A tryptophan on a short helix is the most distinctive residue of this site on a Burkholderiales protein-tyrosine-phosphatase. The rest is mostly loops, including the phosphate-binding loop typical of these enzymes.

Target sequence: MRKILVVCVGNICRSPVAEAMFKVKLPNIDVQSAGMSAMLGHSADPMAAQIALANGIDISAHRGRQLASWMLQDADLVLVMETNHQKQLSQQYPLSRGKIRCLGEFDAPGDFGAAGTVDIADPYRQSEQAFLLSHERISRGVAAWVSRIVQLT

Starting minibinder, 75 residues: GYFSKYMKEYLKGKSKEEQREYLRKYYEENRERHREIYKEYKRHPDGYTPEQRELYDALREYLETGDLSALEALL

The two are predicted to dock like this:
Amino acid sequence: MRKILVVCVGNICRSPVAEAMFKVKLPNIDVQSAGMSAMLGHSADPMAAQIALANGIDISAHRGRQLASWMLQDADLVLVMETNHQKQLSQQYPLSRGKIRCLGEFDAPGDFGAAGTVDIADPYRQSEQAFLLSHERISRGVAAWVSRIVQLT
Amino acid sequence: GYFSKYMKEYLKGKSKEEQREYLRKYYEENRERHREIYKEYKRHPDGYTPEQRELYDALREYLETGDLSALEALL
Repeated sequence: MRKILVVCVGNICRSPVAEAMFKVKLPNIDVQSAGMSAMLGHSADPMAAQIALANGIDISAHRGRQLASWMLQDADLVLVMETNHQKQLSQQYPLSRGKIRCLGEFDAPGDFGAAGTVDIADPYRQSEQAFLLSHERISRGVAAWVSRIVQLT
Repeated sequence: GYFSKYMKEYLKGKSKEEQREYLRKYYEENRERHREIYKEYKRHPDGYTPEQRELYDALREYLETGDLSALEALL
């Protein structure tokens, strides 16, 4: 495993946080992020950045990137936030279908992969509590994937 | 669309002048990052859709001339 691509919609609220967490935990893996409909060149959402920083994660240098087909081709693993994103990208990029997974699919022992329970909801323009929940769900998803990736290498 | 769905949602209902001022601030505040993004785009010319390429062409014009007219035309 050499390259992980984390994907959300705007690339300002969710995937930049996950990217930074993976980089800390997997320093030998190339981790990047992009958006399906990116705020191109935009900094991370101020609330996402504030909560990340309070948890020791600095995403102040992040700028939104637009997801493109070459990024999916280059990645060994593509992690999306929602099952609908997995479905949409698998339909749009059928050759990449087998590497597109949900960040939250191993999170929460009681969920057992039920649709909608693995989704990390978009906190954009929502409450501080929505951003705190998003951060917590991302943190859990990252930890579960890191554990799995380390076991496989 | 050419721009993110978030940007389009925010601009919905704004006057044309307000939309142009938002776009000016957006690209001016992130000019160096947009240059880096354009360089990445150029390294992968076949990896983007025609609609995405239209946005990058408009971005190149802004980066080369300082004129936002091509980006404004995509609103």

All structures and binding changes here came from a prediction model, and none was measured in the lab.

The starting binder met three areas of the target. Its E40, H44 and Y48 gathered around the tryptophan, W70. Its Y26, R33, H34, I37 and Y56 lined the target's M39–H42 loop, and its Y6 reached toward the target's V9, G10, D122 and Y124. Each variant was compared with the reference, meaning the best design so far, initially this one. Substitutions always refer to the binder.

E40->W/G47->H was predicted to be strongly deleterious. In the binder's second helix, E40 had formed a salt bridge with the target's R65 and rested against W70, while the loop residue G47 had hydrogen-bonded through its backbone to the target's S69. Tryptophan cannot supply that charge, and histidine may have crowded the loop. The model could not place this variant reliably, so both explanations are inferences.

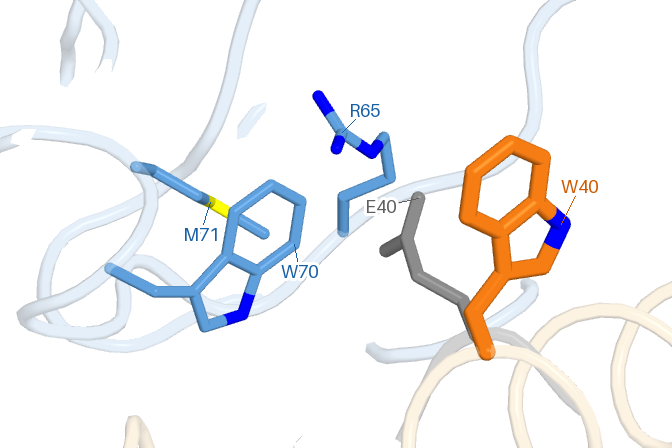
E40->W laid onto the reference pose near target R65, W70 and M71, with the old side chain gray, the new one orange and target residues blue. The close-ups each come from a single predicted structure, whose polar contacts are dashed; the description keeps to bonds found in a majority of the models.

K5->E/Y48->F was computed to be highly unfavorable and gave no dependable pose. Phenylalanine kept the ring that had lain against the target's A68 and W70, but lacked the hydroxyl for the hydrogen bond to W70. The binder's K5, in the first helix, had bonded to target S37 only through its backbone, so any cost of reversing its charge was not evident from the contacts.

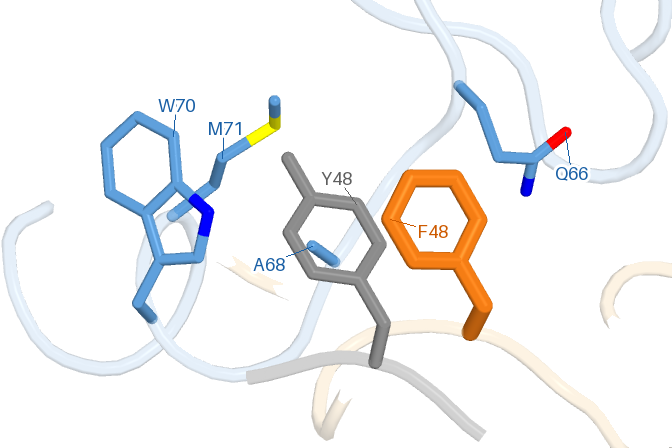
Y48->F beside target Q66, A68, W70 and M71.

With K5->E/G47->L, the design was much less likely to bind, by the model, and its position was again uncertain. Leucine added a branched side chain where the binder's backbone had closely approached target S69. Crowding was plausible, though the charge reversal shared with the previous variant could also have been responsible.

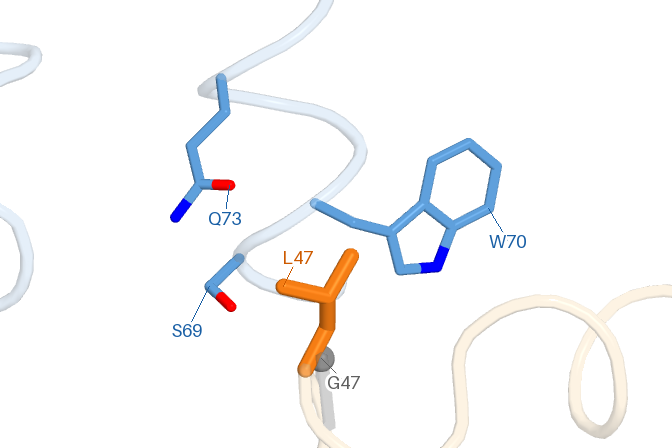
G47->L overlaid on the reference pose, with target S69, W70 and Q73.

For E40->I/Q52->Y, the prediction was strongly deleterious. Isoleucine offered no charge to the target's R65, and tyrosine put a large ring in the third helix where a flexible glutamine had touched target Q66. Without a trustworthy pose, the lost salt bridge and the added bulk could not be told apart.

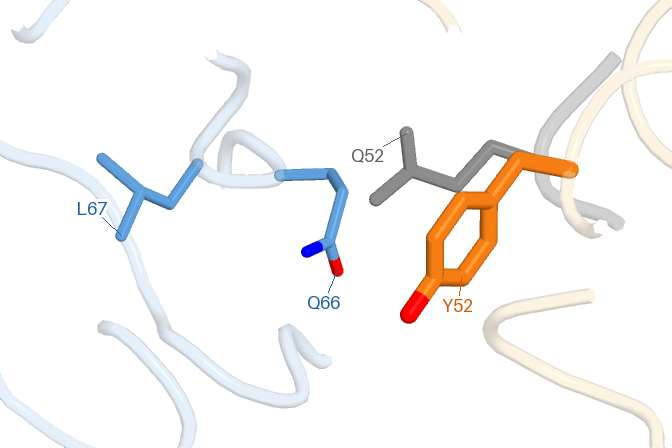
Q52->Y in the reference pose, next to target Q66 and L67.

Y26->H/E40->D came out as highly unfavorable in the calculation, with no well-defined complex. The binder's Y26, in the second helix, had hydrogen-bonded to the backbone of target M39 and L40 while lying against M39 and H42. Histidine is shorter, and aspartate keeps glutamate's charge with one methylene less, so either may have fallen short of its partners.

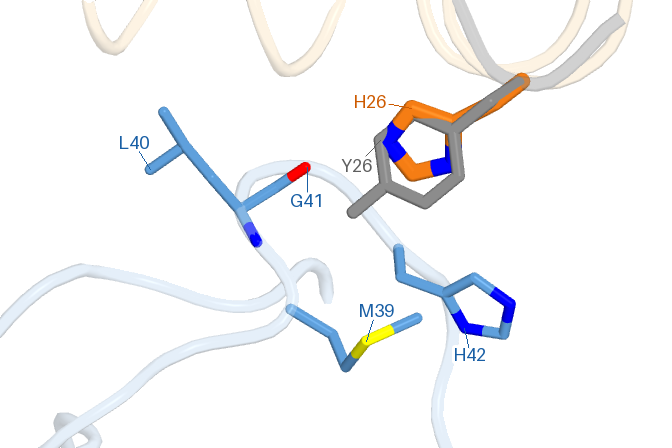
Y26->H superimposed on the reference pose along target M39, L40, G41 and H42.

E40->R/L55->D made binding far less likely, by the model, which settled on no reliable arrangement. Arginine would have brought a positive charge toward the target's R65 in place of a negative one. The binder's L55 had only grazed target L40, but aspartate there might have destabilized the third helix or sat poorly beside that leucine.

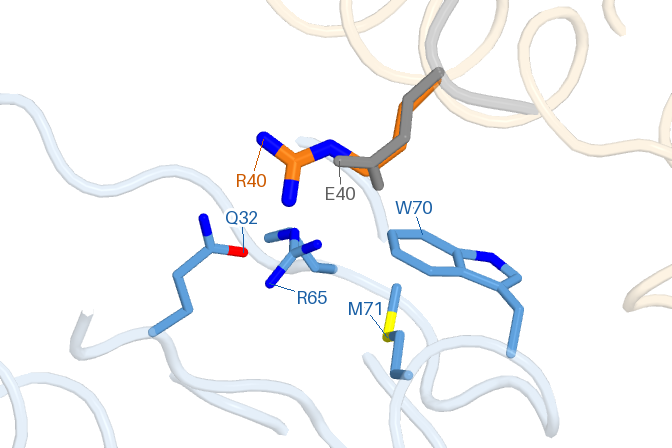
E40->R set into the reference pose among target Q32, R65, W70 and M71.

Y6->I/N30->H was predicted to be severely deleterious. The binder's Y6 had fitted against target V9, G10, M39 and Y124 and hydrogen-bonded to D122, whereas N30 had only brushed target G41, H42 and R63. Isoleucine has neither tyrosine's reach nor its polar tip, making it the likelier cause, although the pose was too uncertain to confirm this.

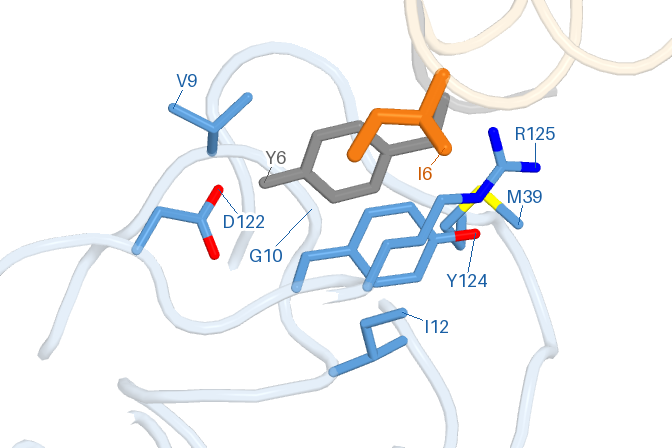
Y6->I with target V9, G10, I12, M39, D122, Y124 and R125.

The pair H44->F/Y48->R was computed to be very unfavorable and could not be positioned with confidence. Both substitutions altered binder loop residues that had touched the target's W70. Phenylalanine removed histidine's polar nitrogens, and arginine replaced a rigid ring with a flexible cation, perhaps leaving the tryptophan without a well-shaped partner.

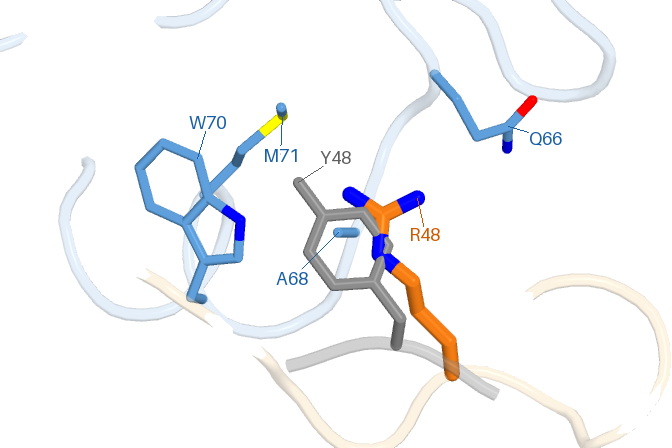
Y48->R mapped onto the reference pose near target Q66, A68, W70 and M71.

K5->L/Y48->H was also much less likely to bind, by the model. Here the contacts were readable: binder L5 kept the backbone bond to target S37 and added packing there, while H48 still touched target A68 but lost both its packing and its hydrogen bond with W70. Binder Y26 and R33 also lost packing on target M39 and G41, respectively. The smaller ring at 48 looked the more probable cause.

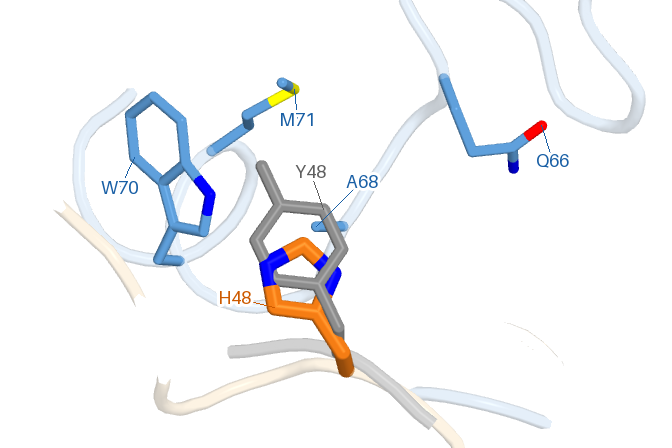
Y48->H alongside target Q66, A68, W70 and M71.

N30->W/Y48->Q was predicted to be strongly deleterious, leaving the complex poorly defined. Glutamine can hydrogen-bond but lacks the broad face that tyrosine had offered target A68 and W70. Tryptophan at binder position 30 may also have been too large beside the target's G41 and H42.

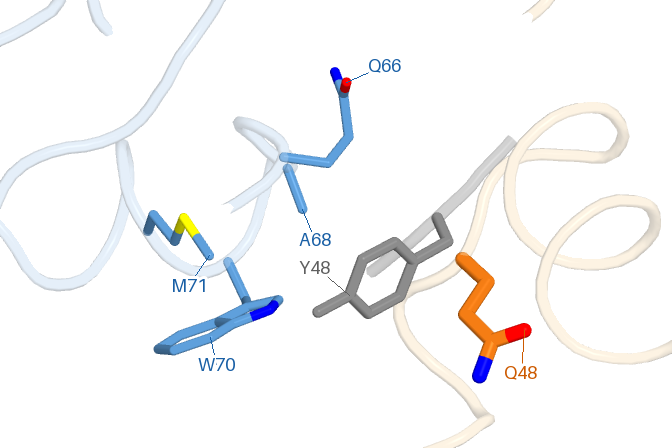
Y48->Q placed on the reference pose by target Q66, A68, W70 and M71.

R33->H/E40->D was computed to be highly unfavorable, again without a credible pose. The binder's R33, in the second helix, had touched target G41 and R63 and bonded to the backbone of R63, which histidine might not reach. Since this variant also repeated the shortened acid opposite target R65, it said little about position 33 alone.

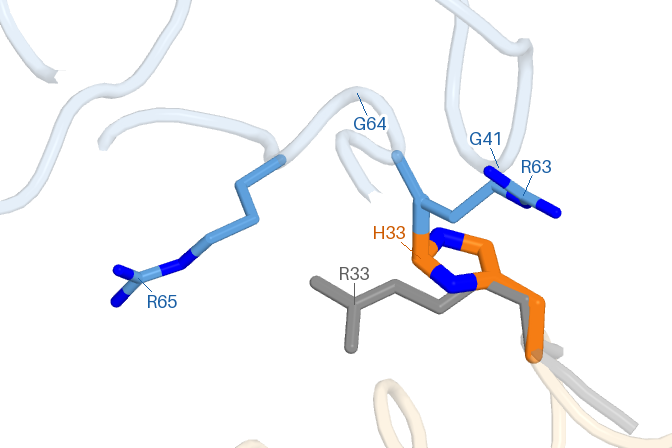
R33->H close to target G41, R63, G64 and R65.

By the model, Y6->F/Y26->F was far less likely to bind. Binder F6 stayed against target G10, M39 and Y124 but lost V9 and the hydrogen bond to D122. Binder F26 lost the bonds to the target's M39 and L40 backbone and packed against G41 and H42, no longer M39. New contacts from binder M7 to target H42 and binder L55 to target L40 did not compensate. Only two hydroxyls had been removed, so at least one apparently mattered greatly.

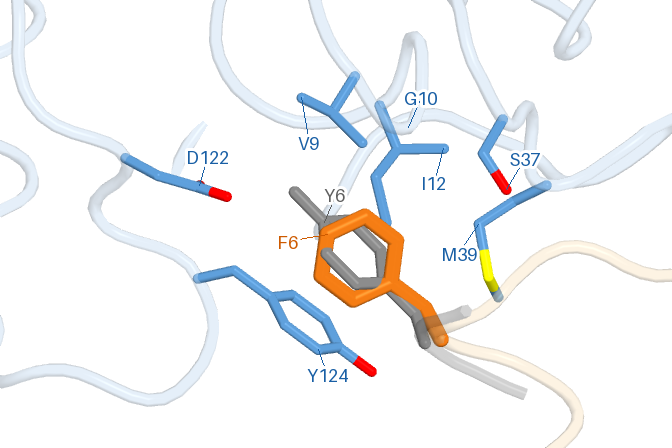
Y6->F amid target V9, G10, I12, S37, M39, D122 and Y124.

R33->G/Y56->F was predicted to be beneficial and became the reference. Glycine gave up the bond to the target's R63 backbone and hardly touched that region, while binder F56, in the third helix, stayed against target L40. Binder I37 gained contact with target R65. Removing an arginine near the target's R63 and R65 may have eased repulsion or crowding, but neither substitution was tested alone.

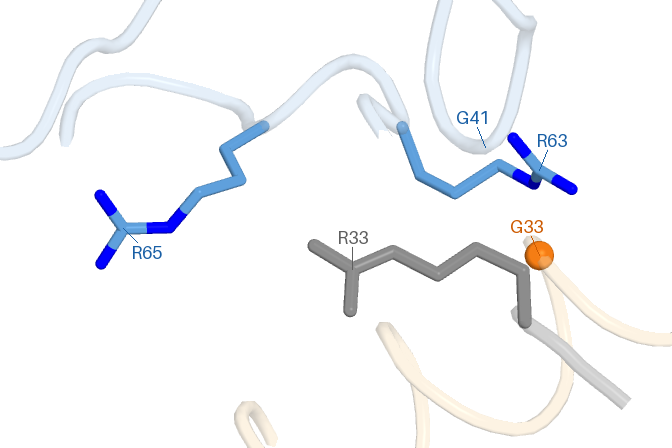
R33->G facing target G41, R63 and R65.

H34->L/I37->V was computed to be favorable, and both substitutions were carried into a new reference. In the preceding one, binder H34 had hydrogen-bonded to the backbone of target L40 and touched G41; leucine exchanged that bond for packing on both residues. Binder V37 kept target L40 but let go of R65. Compact aliphatic side chains in the second helix plausibly fitted better around the target's leucine.

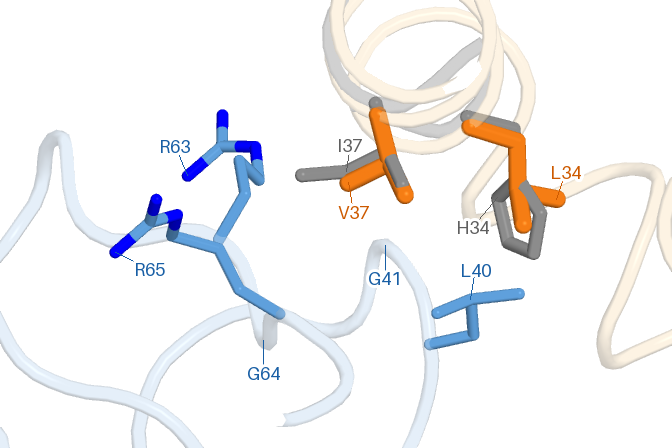
H34->L and I37->V around target L40, G41, R63, G64 and R65.

G47->A/F56->Y was predicted to be neutral, so the reference stayed. Binder A47 kept the backbone-to-backbone bond with target S69, lost the other bond to that serine and picked up contact with W70. Binder Y56 packed on target L40 just as phenylalanine had, and binder Y10 and V37 gained contacts with target R125 and R65, respectively. A methyl group seemed acceptable at 47, and the hydroxyl at 56 appeared to matter little.

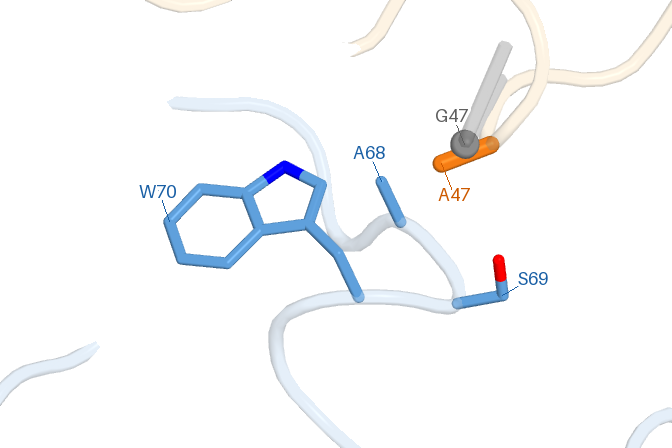
G47->A next to target A68, S69 and W70.

Y6->N/N30->K was computed to be strongly unfavorable. Binder K30 retained the packing on target G41 and H42 that N30 made in this reference. Binder N6, however, held no lasting target contact, where tyrosine had touched V9, G10, I12, M39 and Y124 and bonded to D122. Binder S4 and Y26 also lost packing on target M39, and K5 lost its bond to target S37. Asparagine was probably too short to anchor the first helix.

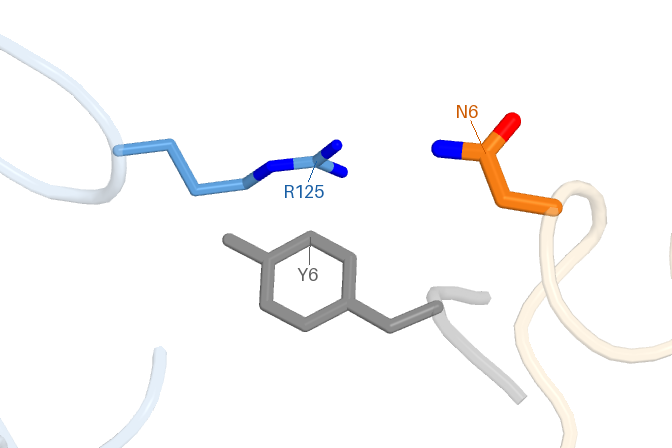
Y6->N with target R125, the old binder laid onto the new pose.

K5->M/E36->R left the design about as likely to bind, by the model, and was not kept. Binder M5 preserved the backbone bond to target S37 and added packing on V9 and S37. Binder R36 bonded to the target's A61 backbone and touched R63, bringing two positive charges together. That repulsion, along with lost contacts from binder Y6 to target I12 and binder Y48 to target Q66, may have offset the gains.

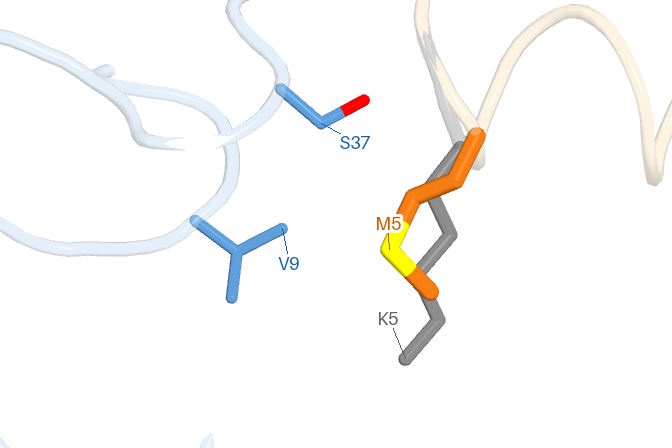
K5->M beside target V9 and S37.

For Y6->K/L34->I, the predicted effect was neutral, and the reference was unchanged. Binder K6 lost target V9 but lay along G10, I12, M39 and Y124 and formed a salt bridge with D122. Binder I34 kept leucine's contacts with target L40 and G41, and binder M7 gained target M39. Lysine apparently supplied what isoleucine, phenylalanine and asparagine could not: a long body for packing together with a tip able to bond to the aspartate.

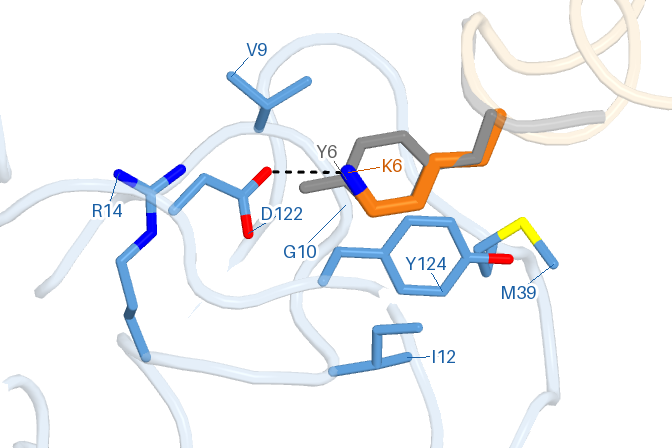
Y6->K among target V9, G10, I12, R14, M39, D122 and Y124.

V37->Y/G47->E was predicted to be strongly deleterious. Binder Y37 kept target L40, reached R65 and Q66, and bonded to the Q66 backbone, while binder Y48 and Q52 both lost their packing on Q66. Binder E47 still bonded to target S69 and touched W70, but the backbone-to-backbone bond was gone. The larger side chains may have displaced existing interactions as they made their own.

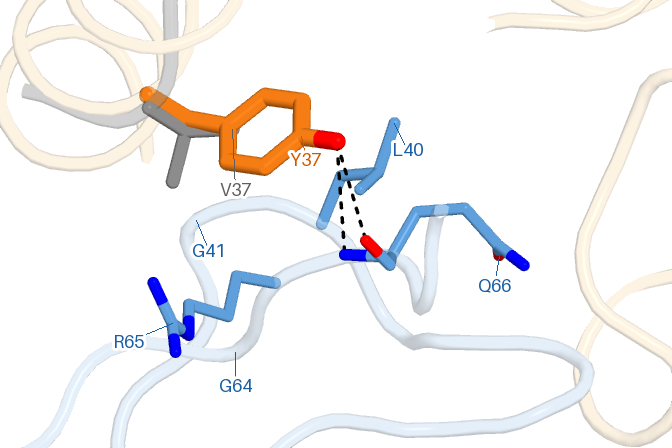
V37->Y against target L40, G41, G64, R65 and Q66.

The best design overall was therefore the one carrying R33->G/H34->L/I37->V/Y56->F. It was far more likely to bind than the start, by the model, and its interface was predicted with confidence.

Final sequence: GYFSKYMKEYLKGKSKEEQREYLRKYYEENREGLREVYKEYKRHPDGYTPEQRELFDALREYLETGDLSALEALL

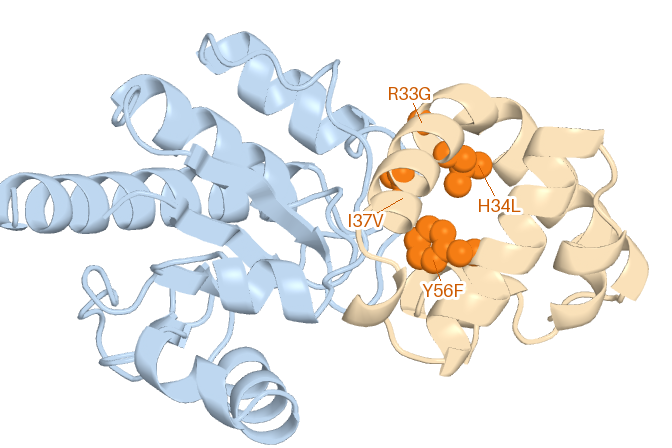
The whole final complex, with the target pale blue, the binder pale orange and side chains that differ from the start as orange spheres.

Every variant changed two positions, so the preferences at individual positions remain inferences. At binder position 6, the predictions favored a long side chain that packed on target G10, M39 and Y124 and bonded to D122, either tyrosine or lysine. Along the target's M39–H42 loop, they favored tyrosine at binder 26 for backbone hydrogen bonding, with a hydrophobic group around target L40: leucine or isoleucine at 34, valine at 37, and phenylalanine or tyrosine at 56. Glycine at 33 was preferred to the starting arginine in the pairing tried.

Near the target's W70, the predictions favored keeping binder E40 for the salt bridge to target R65, H44 against the tryptophan, and glycine or alanine at 47 for the backbone bond to target S69. They also favored tyrosine at 48, although in the final design it packed on target Q66 and A68, so its original bond to W70 could not be the whole explanation. The changes to avoid, by the model, were shortening, neutralizing or reversing the acid at 40, replacing the tyrosines at 26 and 48, putting a short or purely nonpolar residue at 6, and adding bulk at 37 or 47, even when it brought new contacts.